The target is a GIY-YIG domain-containing protein from Veillonella.

Target sequence: MSQFYTYMVECADGSLYTGWTVDLKQRVAAHNGEIPGGSKYTRTRRPVSLVWFTAFDRKQDAQSMEYQVKRMPREQKRALVAAFAKANPTLIDDILQGV

Starting nanobody, numbered sequentially along the chain: EVQLLESGGGEVQPGGSLRLSCAASGFTLSDYYMSWYRQAPGKQREWVSVITLDGLTFYAESVKGRFTISRDNAKNTLYLQMSSLRAEDTAVYYCARDRGGIPASGGGSWGQGTLVTVKP

The predicted pose of the binder on its target:
């Protein structure tokens, strides 16, 4: 079953970057320069850490969520990140360990 | 035991409205992201809407402006108000309990669905 993710990373300067991917671990590694890829925005703001994500069965849905999250006020993005961390204290570590 | 029970589906004319309900038991609905999905015959199940722990709402582009997700915490019930219905909205609608990006697996995390038919 294919999964498509919308995610946010927190950059070293405290800013948030929103994207979509099929592989969260690879995408975070790319943002941090561990493998090729990433983005212009995160390249100068490393290290970055994954702080939020949600999954969809279809690519179009992940892209739609990405567009909506990108356009949120910063305060709402931070609220989303904080609520995610409280509800899912080990989830990010589990994903990044490659489980 | 976690259970989700959808209701409120039926036949409707184009331009009509329906309100779907999802009664949750075995957990507190407001502790989770709660979502609506739909699946038309021969199609992939597609995401429709989600309400987050903080009450933020998000919608698929195809339903934005026509559908409204909400919840009633006292009744432990999730709703989808659908208006301006079109033939393309015909599908089985499911509610789902979500933990911010992991579809619940194992029994009780998806409802059995309620059919919405919009007559051509």
């Amino acid at each position: 079953m294919s999964q498509f993710y919308t995610y946010m990373v927190e950059c070293a300067d405290g800013s948030l970057y929103t994207g979509w991917t099929v592989d969260l671990k690879q995408r975070v590694a790319a943002h941090n320069g561990e493998i090729p890829g990433g983005s212009k925005y995160t390249r100068t703001r490393r290290p970055v850490s994954l702080v939020w994500f949600t999954a969809f069965d279809r690519k179009q849905d992940a892209q739609s969520m990405e567009y909506q999250v990108k356009r949120m006020p910063r305060e709402q993005k931070r609220a989303l990140v904080a609520a995610f961390a409280k509800a899912n204290p080990t989830l990010i570590d589990d994903i990044l360990q490659g489980v | 035991e976690v259970q989700l029970l959808e209701s409120g589906g039926g036949e409707v004319q184009p331009g009509g409205s329906l309100r779907l309900s999802c009664a949750a038991s075995g957990f507190t609905l407001s502790d989770y992201y709660m979502s609506w999905y739909r699946q038309a015959p021969g199609k992939q199940r597609e995401w429709v809407s989600v309400i987050t722990l903080d009450g933020l709402t998000f919608y698929a582009e195809s339903v934005k402006g026509r559908f409204t997700i909400s919840r009633d915490n006292a009744k432990n019930t999730l709703y989808l108000q659908m208006s301006s219905l079109r033939a393309e909205d015909t599908a089985v609608y499911y509610c789902a309990r979500d933990r911010g990006g992991i579809p619940a697996s194992g029994g009780g995390s998806w409802g059995q669905g309620t059919l919405v038919t919009v007559k051509p």

All structures, and all judgments of whether a mutation strengthens, weakens or preserves binding, are computed rather than measured.

The starting nanobody is the template for D98->H and R99->S, both in CDR3. D98 has no stable target contact, and R99 only grazes target F84, N88 and L91. Under these mutations, predicted binding is far worse, and the template stands. The variant cannot be placed reliably on the target, which the sparse original contacts do not explain.

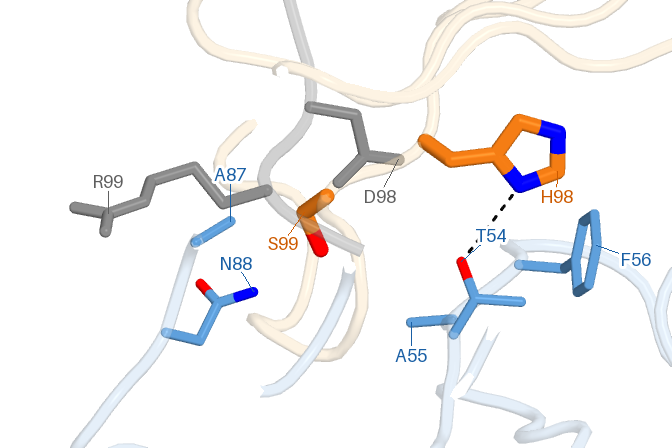
D98->H and R99->S, with old side chains in gray, new ones in orange, and target T54, A55, F56, A87 and N88 in blue. These views use one predicted model apiece and draw its polar contacts as dashes; the text goes by what most predictions agree on, which may be fewer bonds.

The next variant combines F58->T in CDR2 with G101->Y in CDR3. F58 rests against target M65, Q68 and M72, while the G101 backbone hydrogen-bonds to target T54 and A55. The change is predicted to hurt binding severely and is dropped. No dependable binding pose emerges. Threonine may be too small to cover the methionines, or tyrosine may crowd a closely fitted backbone.

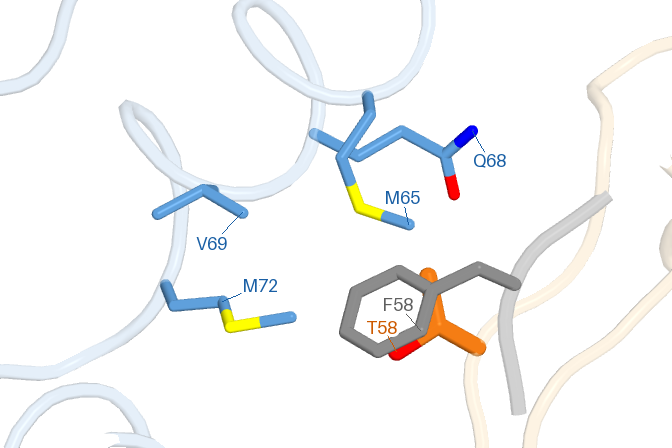
F58->T beside target M65, Q68, V69 and M72.

In CDR3, I102->Y replaces a residue touching target L91, and G108->A replaces one with no lasting contact. Between template and variant, neither is predicted to bind better, so the template stays. Y102 reaches target F53 as well as L91, and binder F58 adds target V69, but binder G101 loses its backbone bond to target A55. These shifts may cancel.

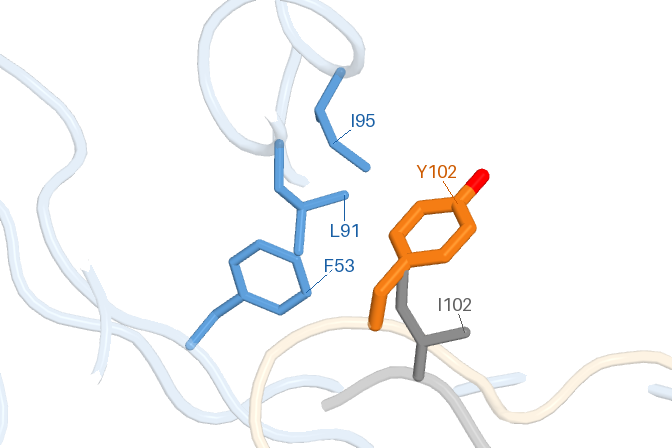
I102->Y with target F53, L91 and I95.

R99->L and I102->M alter the light contact with target F84, N88 and L91 and the firmer one with L91, respectively. The pair seems not to matter for predicted binding and is not kept. L99 skims target N88 and L91, while M102 lies against target F53, apparently trading one hydrophobic contact for another.

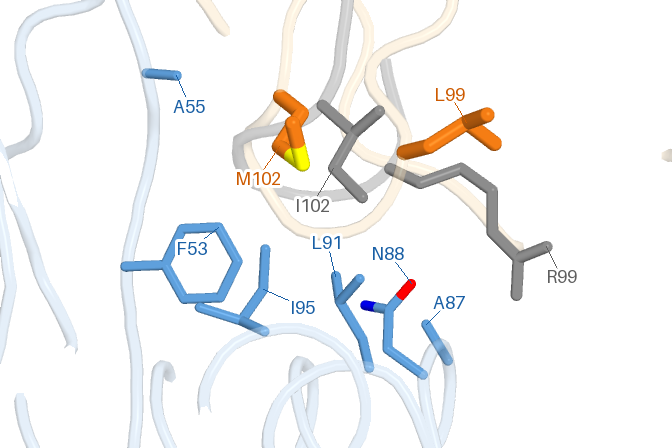
R99->L and I102->M near target F53, N88 and L91.

G100->Q and P103->I also lie in CDR3. G100 brushes target F53, T54, F84 and L91, and P103 brushes target Q3 and A55. With these mutations, the binder is predicted to grip better, and the variant becomes the template. The backbones of Q100 and I103 hydrogen-bond to target N88 and T54, respectively, and binder L56 meets target Q76. Hydrogen bonds from binder Q44, W47 and G101 to target D57, D61 and A55 disappear. Replacing flexible glycine and constrained proline may let the loop settle more favorably, though neither mutation can be credited alone.

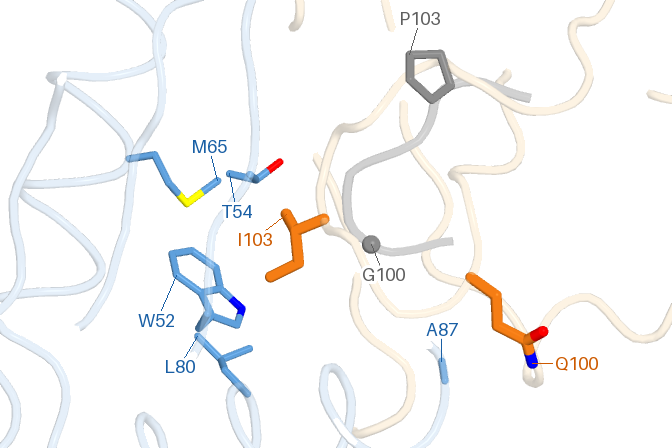
G100->Q and P103->I near target W52, T54 and A87, with the old binder superimposed on the new pose.

On this template, F58->A shortens the side chain covering target M65, Q68 and M72, and R99->Y changes a residue now without a steady partner. Under this pair, computed binding is far worse, and both are discarded. The variant has no reliable placement, plausibly because alanine leaves the methionine patch uncovered.

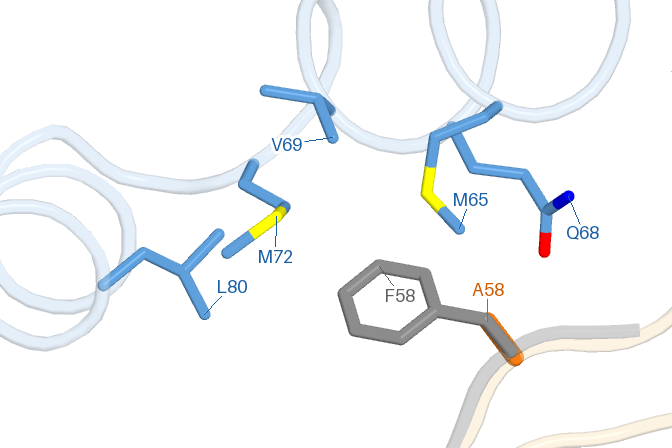
F58->A, overlaid on the earlier design's pose, with target M65, Q68, V69, M72 and L80.

I102->N and A104->I change CDR3 residues that contact target T54 and L91, and target F56, respectively. The change is predicted to be neutral, leaving the template in place. N102 makes no stable contact, and I104 only grazes target A55. The backbone bonds of binder Q100 and I103 vanish, while binder Y33 bonds to target W52. This part of the loop appears adaptable.

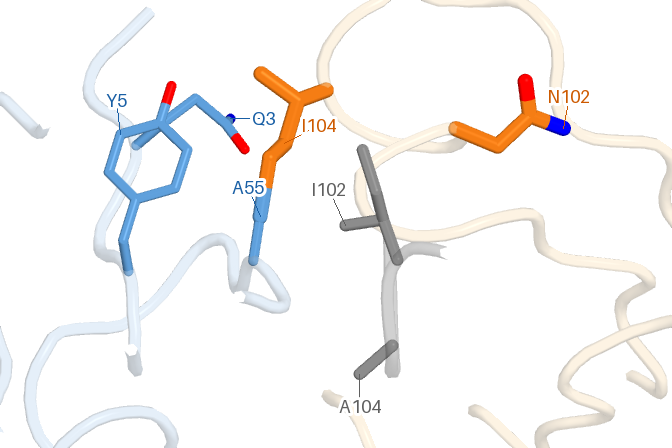
I102->N and A104->I near target Q3, Y5 and A55, with the old binder fitted to the new pose.

F58->N puts an amide in place of the ring against target M65, Q68 and M72, while R99->S shortens an unengaged side chain. Of the two designs, the template is by far the better predicted binder and is retained. The variant yields no trustworthy complex. A small polar group is probably a poor partner for the methionines.

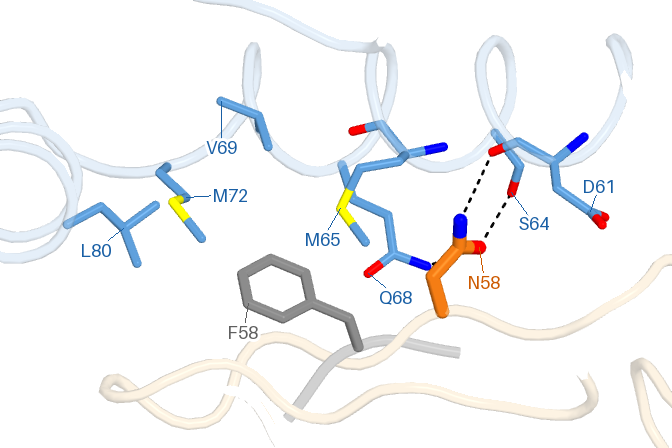
F58->N among target M65, Q68, V69, M72 and L80.

Q100->N and I103->S alter the residues whose backbones bond to target N88 and T54. They seem to make no difference to predicted binding and are not adopted. N100 instead touches target A87, and S103 target A55. Binder Y33, T52 and L53 gain contacts with target W52, L80 and A83, while binder L56 leaves target Q76, suggesting a different but comparable fit.

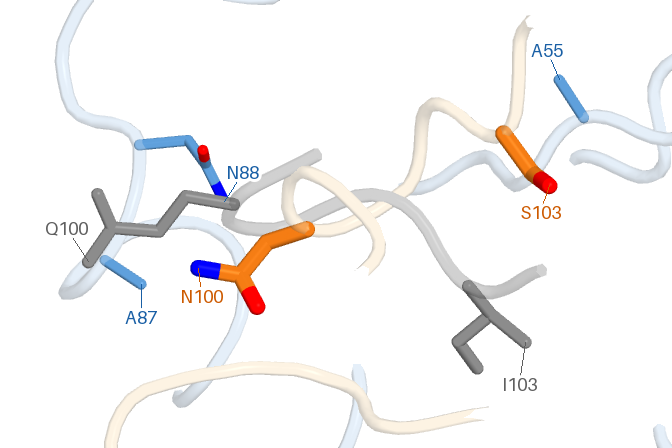
Q100->N and I103->S near target A55, A87 and N88, with the old binder overlaid on the new pose.

Next, L56->I changes the CDR2 residue against target Q76, and Q100->N changes the one bonded to target N88. With both, the expected grip is about the same, and the template is unchanged. I56 spans target M72, Q76 and L80, and N100 keeps the backbone bond. Binder E46 loses its packing against target R58, which may offset the gain.

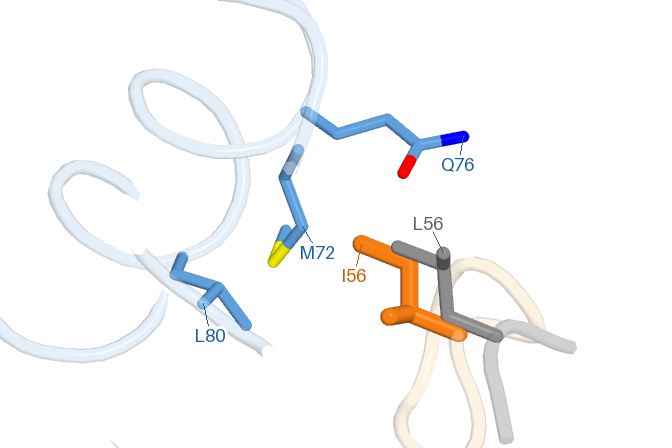
L56->I beside target M72, Q76 and L80.

F58->W enlarges the ring on target M65, Q68 and M72, while Q100->A trims the residue bonded to target N88. Under these mutations, modelled binding is worse, so neither is kept. W58 retains the ring's partners and adds target L80, while A100 touches target F84 instead of bonding to N88. The bulkier ring may fit awkwardly, or losing the glutamine may be costly.

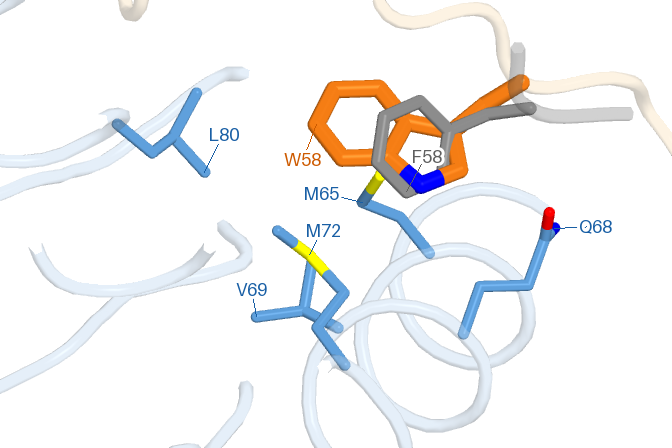
F58->W with target M65, Q68, V69, M72 and L80.

Y59->N replaces a CDR2 residue whose backbone bonds to target S64 and Q68, and A104->M replaces one against target F56. The change is computed to be neutral and is set aside. N59 keeps the Q68 bond, and M104 lightly touches target D57. A bond made through the backbone probably has little need of the tyrosine ring.

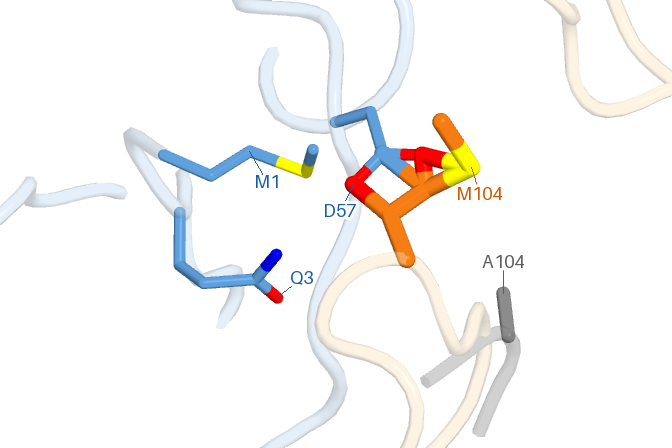
A104->M near target M1, Q3 and D57, with the old binder placed on the new pose.

Within CDR2, D54->V replaces a residue that grazes target A79, and L56->I again changes the contact with target Q76. Between the two designs, the variant is by far the better predicted binder and becomes the template. V54 sits lightly against target A79, L80 and A83, and I56 spans target M72, Q76 and L80. Binder Y33 gains a hydrogen bond to target W52, and binder T52 meets target L80. Since L56->I is neutral alongside Q100->N, removing a charge beside this nonpolar helix face probably matters, alone or together with the isoleucine.

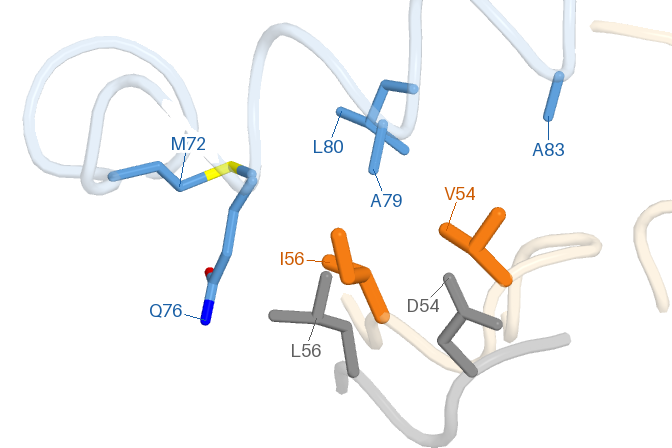
D54->V and L56->I along target M72, Q76, A79, L80 and A83.

F58->L and Y59->R follow. F58 now contacts target M65, Q68, V69, M72 and L80, and the Y59 backbone bonds to target S64 and Q68. The pair seems to hurt predicted binding greatly and is rejected. L58 misses target V69 and L80, and binder I56 loses target M72. R59 bonds to target Q68 through backbone and side chain but leaves S64. The extra polar contact apparently cannot make up for thinner packing.

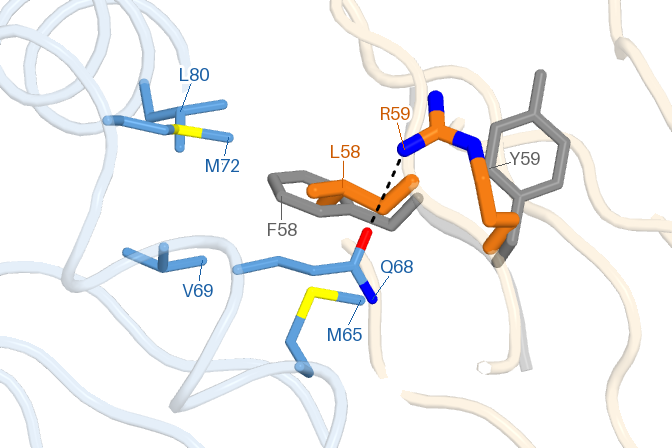
F58->L and Y59->R with target M65, Q68, V69, M72 and L80.

T52->I and V54->M enlarge two CDR2 residues, the first resting on target L80 and the second skimming target A79, L80 and A83. With them, the predicted grip is far worse, and the template holds. M54 contacts target A79, but I52 scarcely reaches L80. Binder Y33, F58 and Y59 lose contacts with target W52, L80 and S64, although binder E61 gains a bond to S64. The added bulk may pry the surfaces apart.

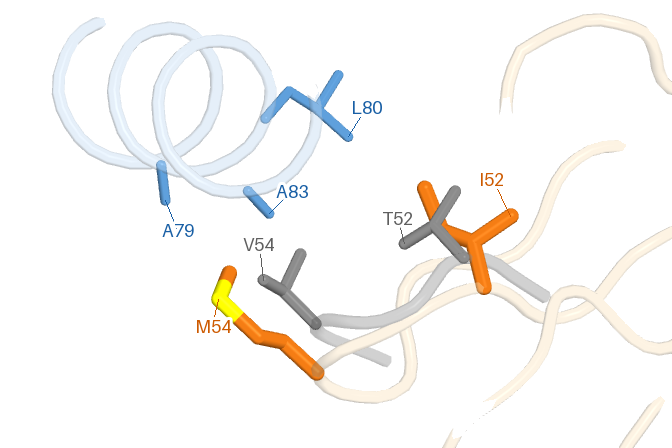
T52->I and V54->M beside target A79, L80 and A83.

F58->S removes the ring from target M65, Q68, V69, M72 and L80, while Y59->M changes the residue bonded to target S64 and Q68. Under these mutations, predicted binding is far worse, and neither is carried forward. The binder shifts, with S58 only brushing target M65 and Q68 and M59 disengaged. Binder Y33 and W47 lose target W52 and M65, while binder T57, K64 and R99 find target Q68, S64 and L91. The phenyl ring probably helps hold the original orientation.

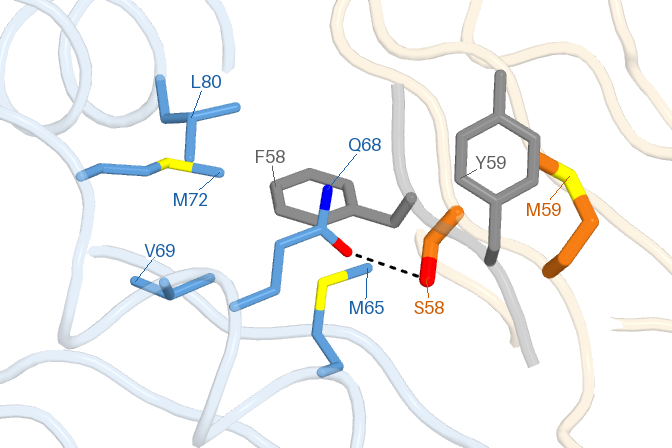
F58->S and Y59->M near target M65, Q68, V69, M72 and L80.

The best design carries D54->V, L56->I, G100->Q and P103->I. It has a confidently modelled interface and is predicted to bind far better than the starting nanobody.

Final sequence: EVQLLESGGGEVQPGGSLRLSCAASGFTLSDYYMSWYRQAPGKQREWVSVITLVGITFYAESVKGRFTISRDNAKNTLYLQMSSLRAEDTAVYYCARDRQGIIASGGGSWGQGTLVTVKP

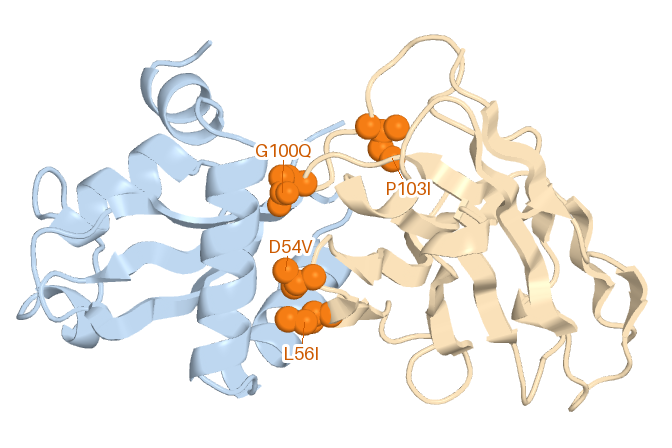
The final complex, with the target in pale blue, the binder in pale orange and the mutated side chains as orange spheres.

Against this target, the predictions favor a closely fitted, largely hydrophobic CDR2. Binder F58 covers target M65, Q68, V69, M72 and L80, and every variant replacing it fares worse, although each also carries a second mutation. Beside it, the favored set is compact T52 and V54 with aliphatic L53 and I56, facing the target helix from Q76 to A83. Binder W47 adds aromatic packing on target F56, D61 and M65. Polar support comes from binder E46, which forms a salt bridge with target R58, from Y33, which bonds to target W52, and from the Y59 backbone.

In CDR3, the predictions favor Q100 with I103 over the original glycine and proline. In the final model, Q100 hydrogen-bonds to target F53, A55 and N88 and lies against F84, though asparagine with serine does about as well in the earlier template. Binder positions 102 and 104 tolerate varied side chains. The changes to avoid are replacing the phenyl ring at 58, enlarging 52 and 54 together, and combining D98->H with R99->S.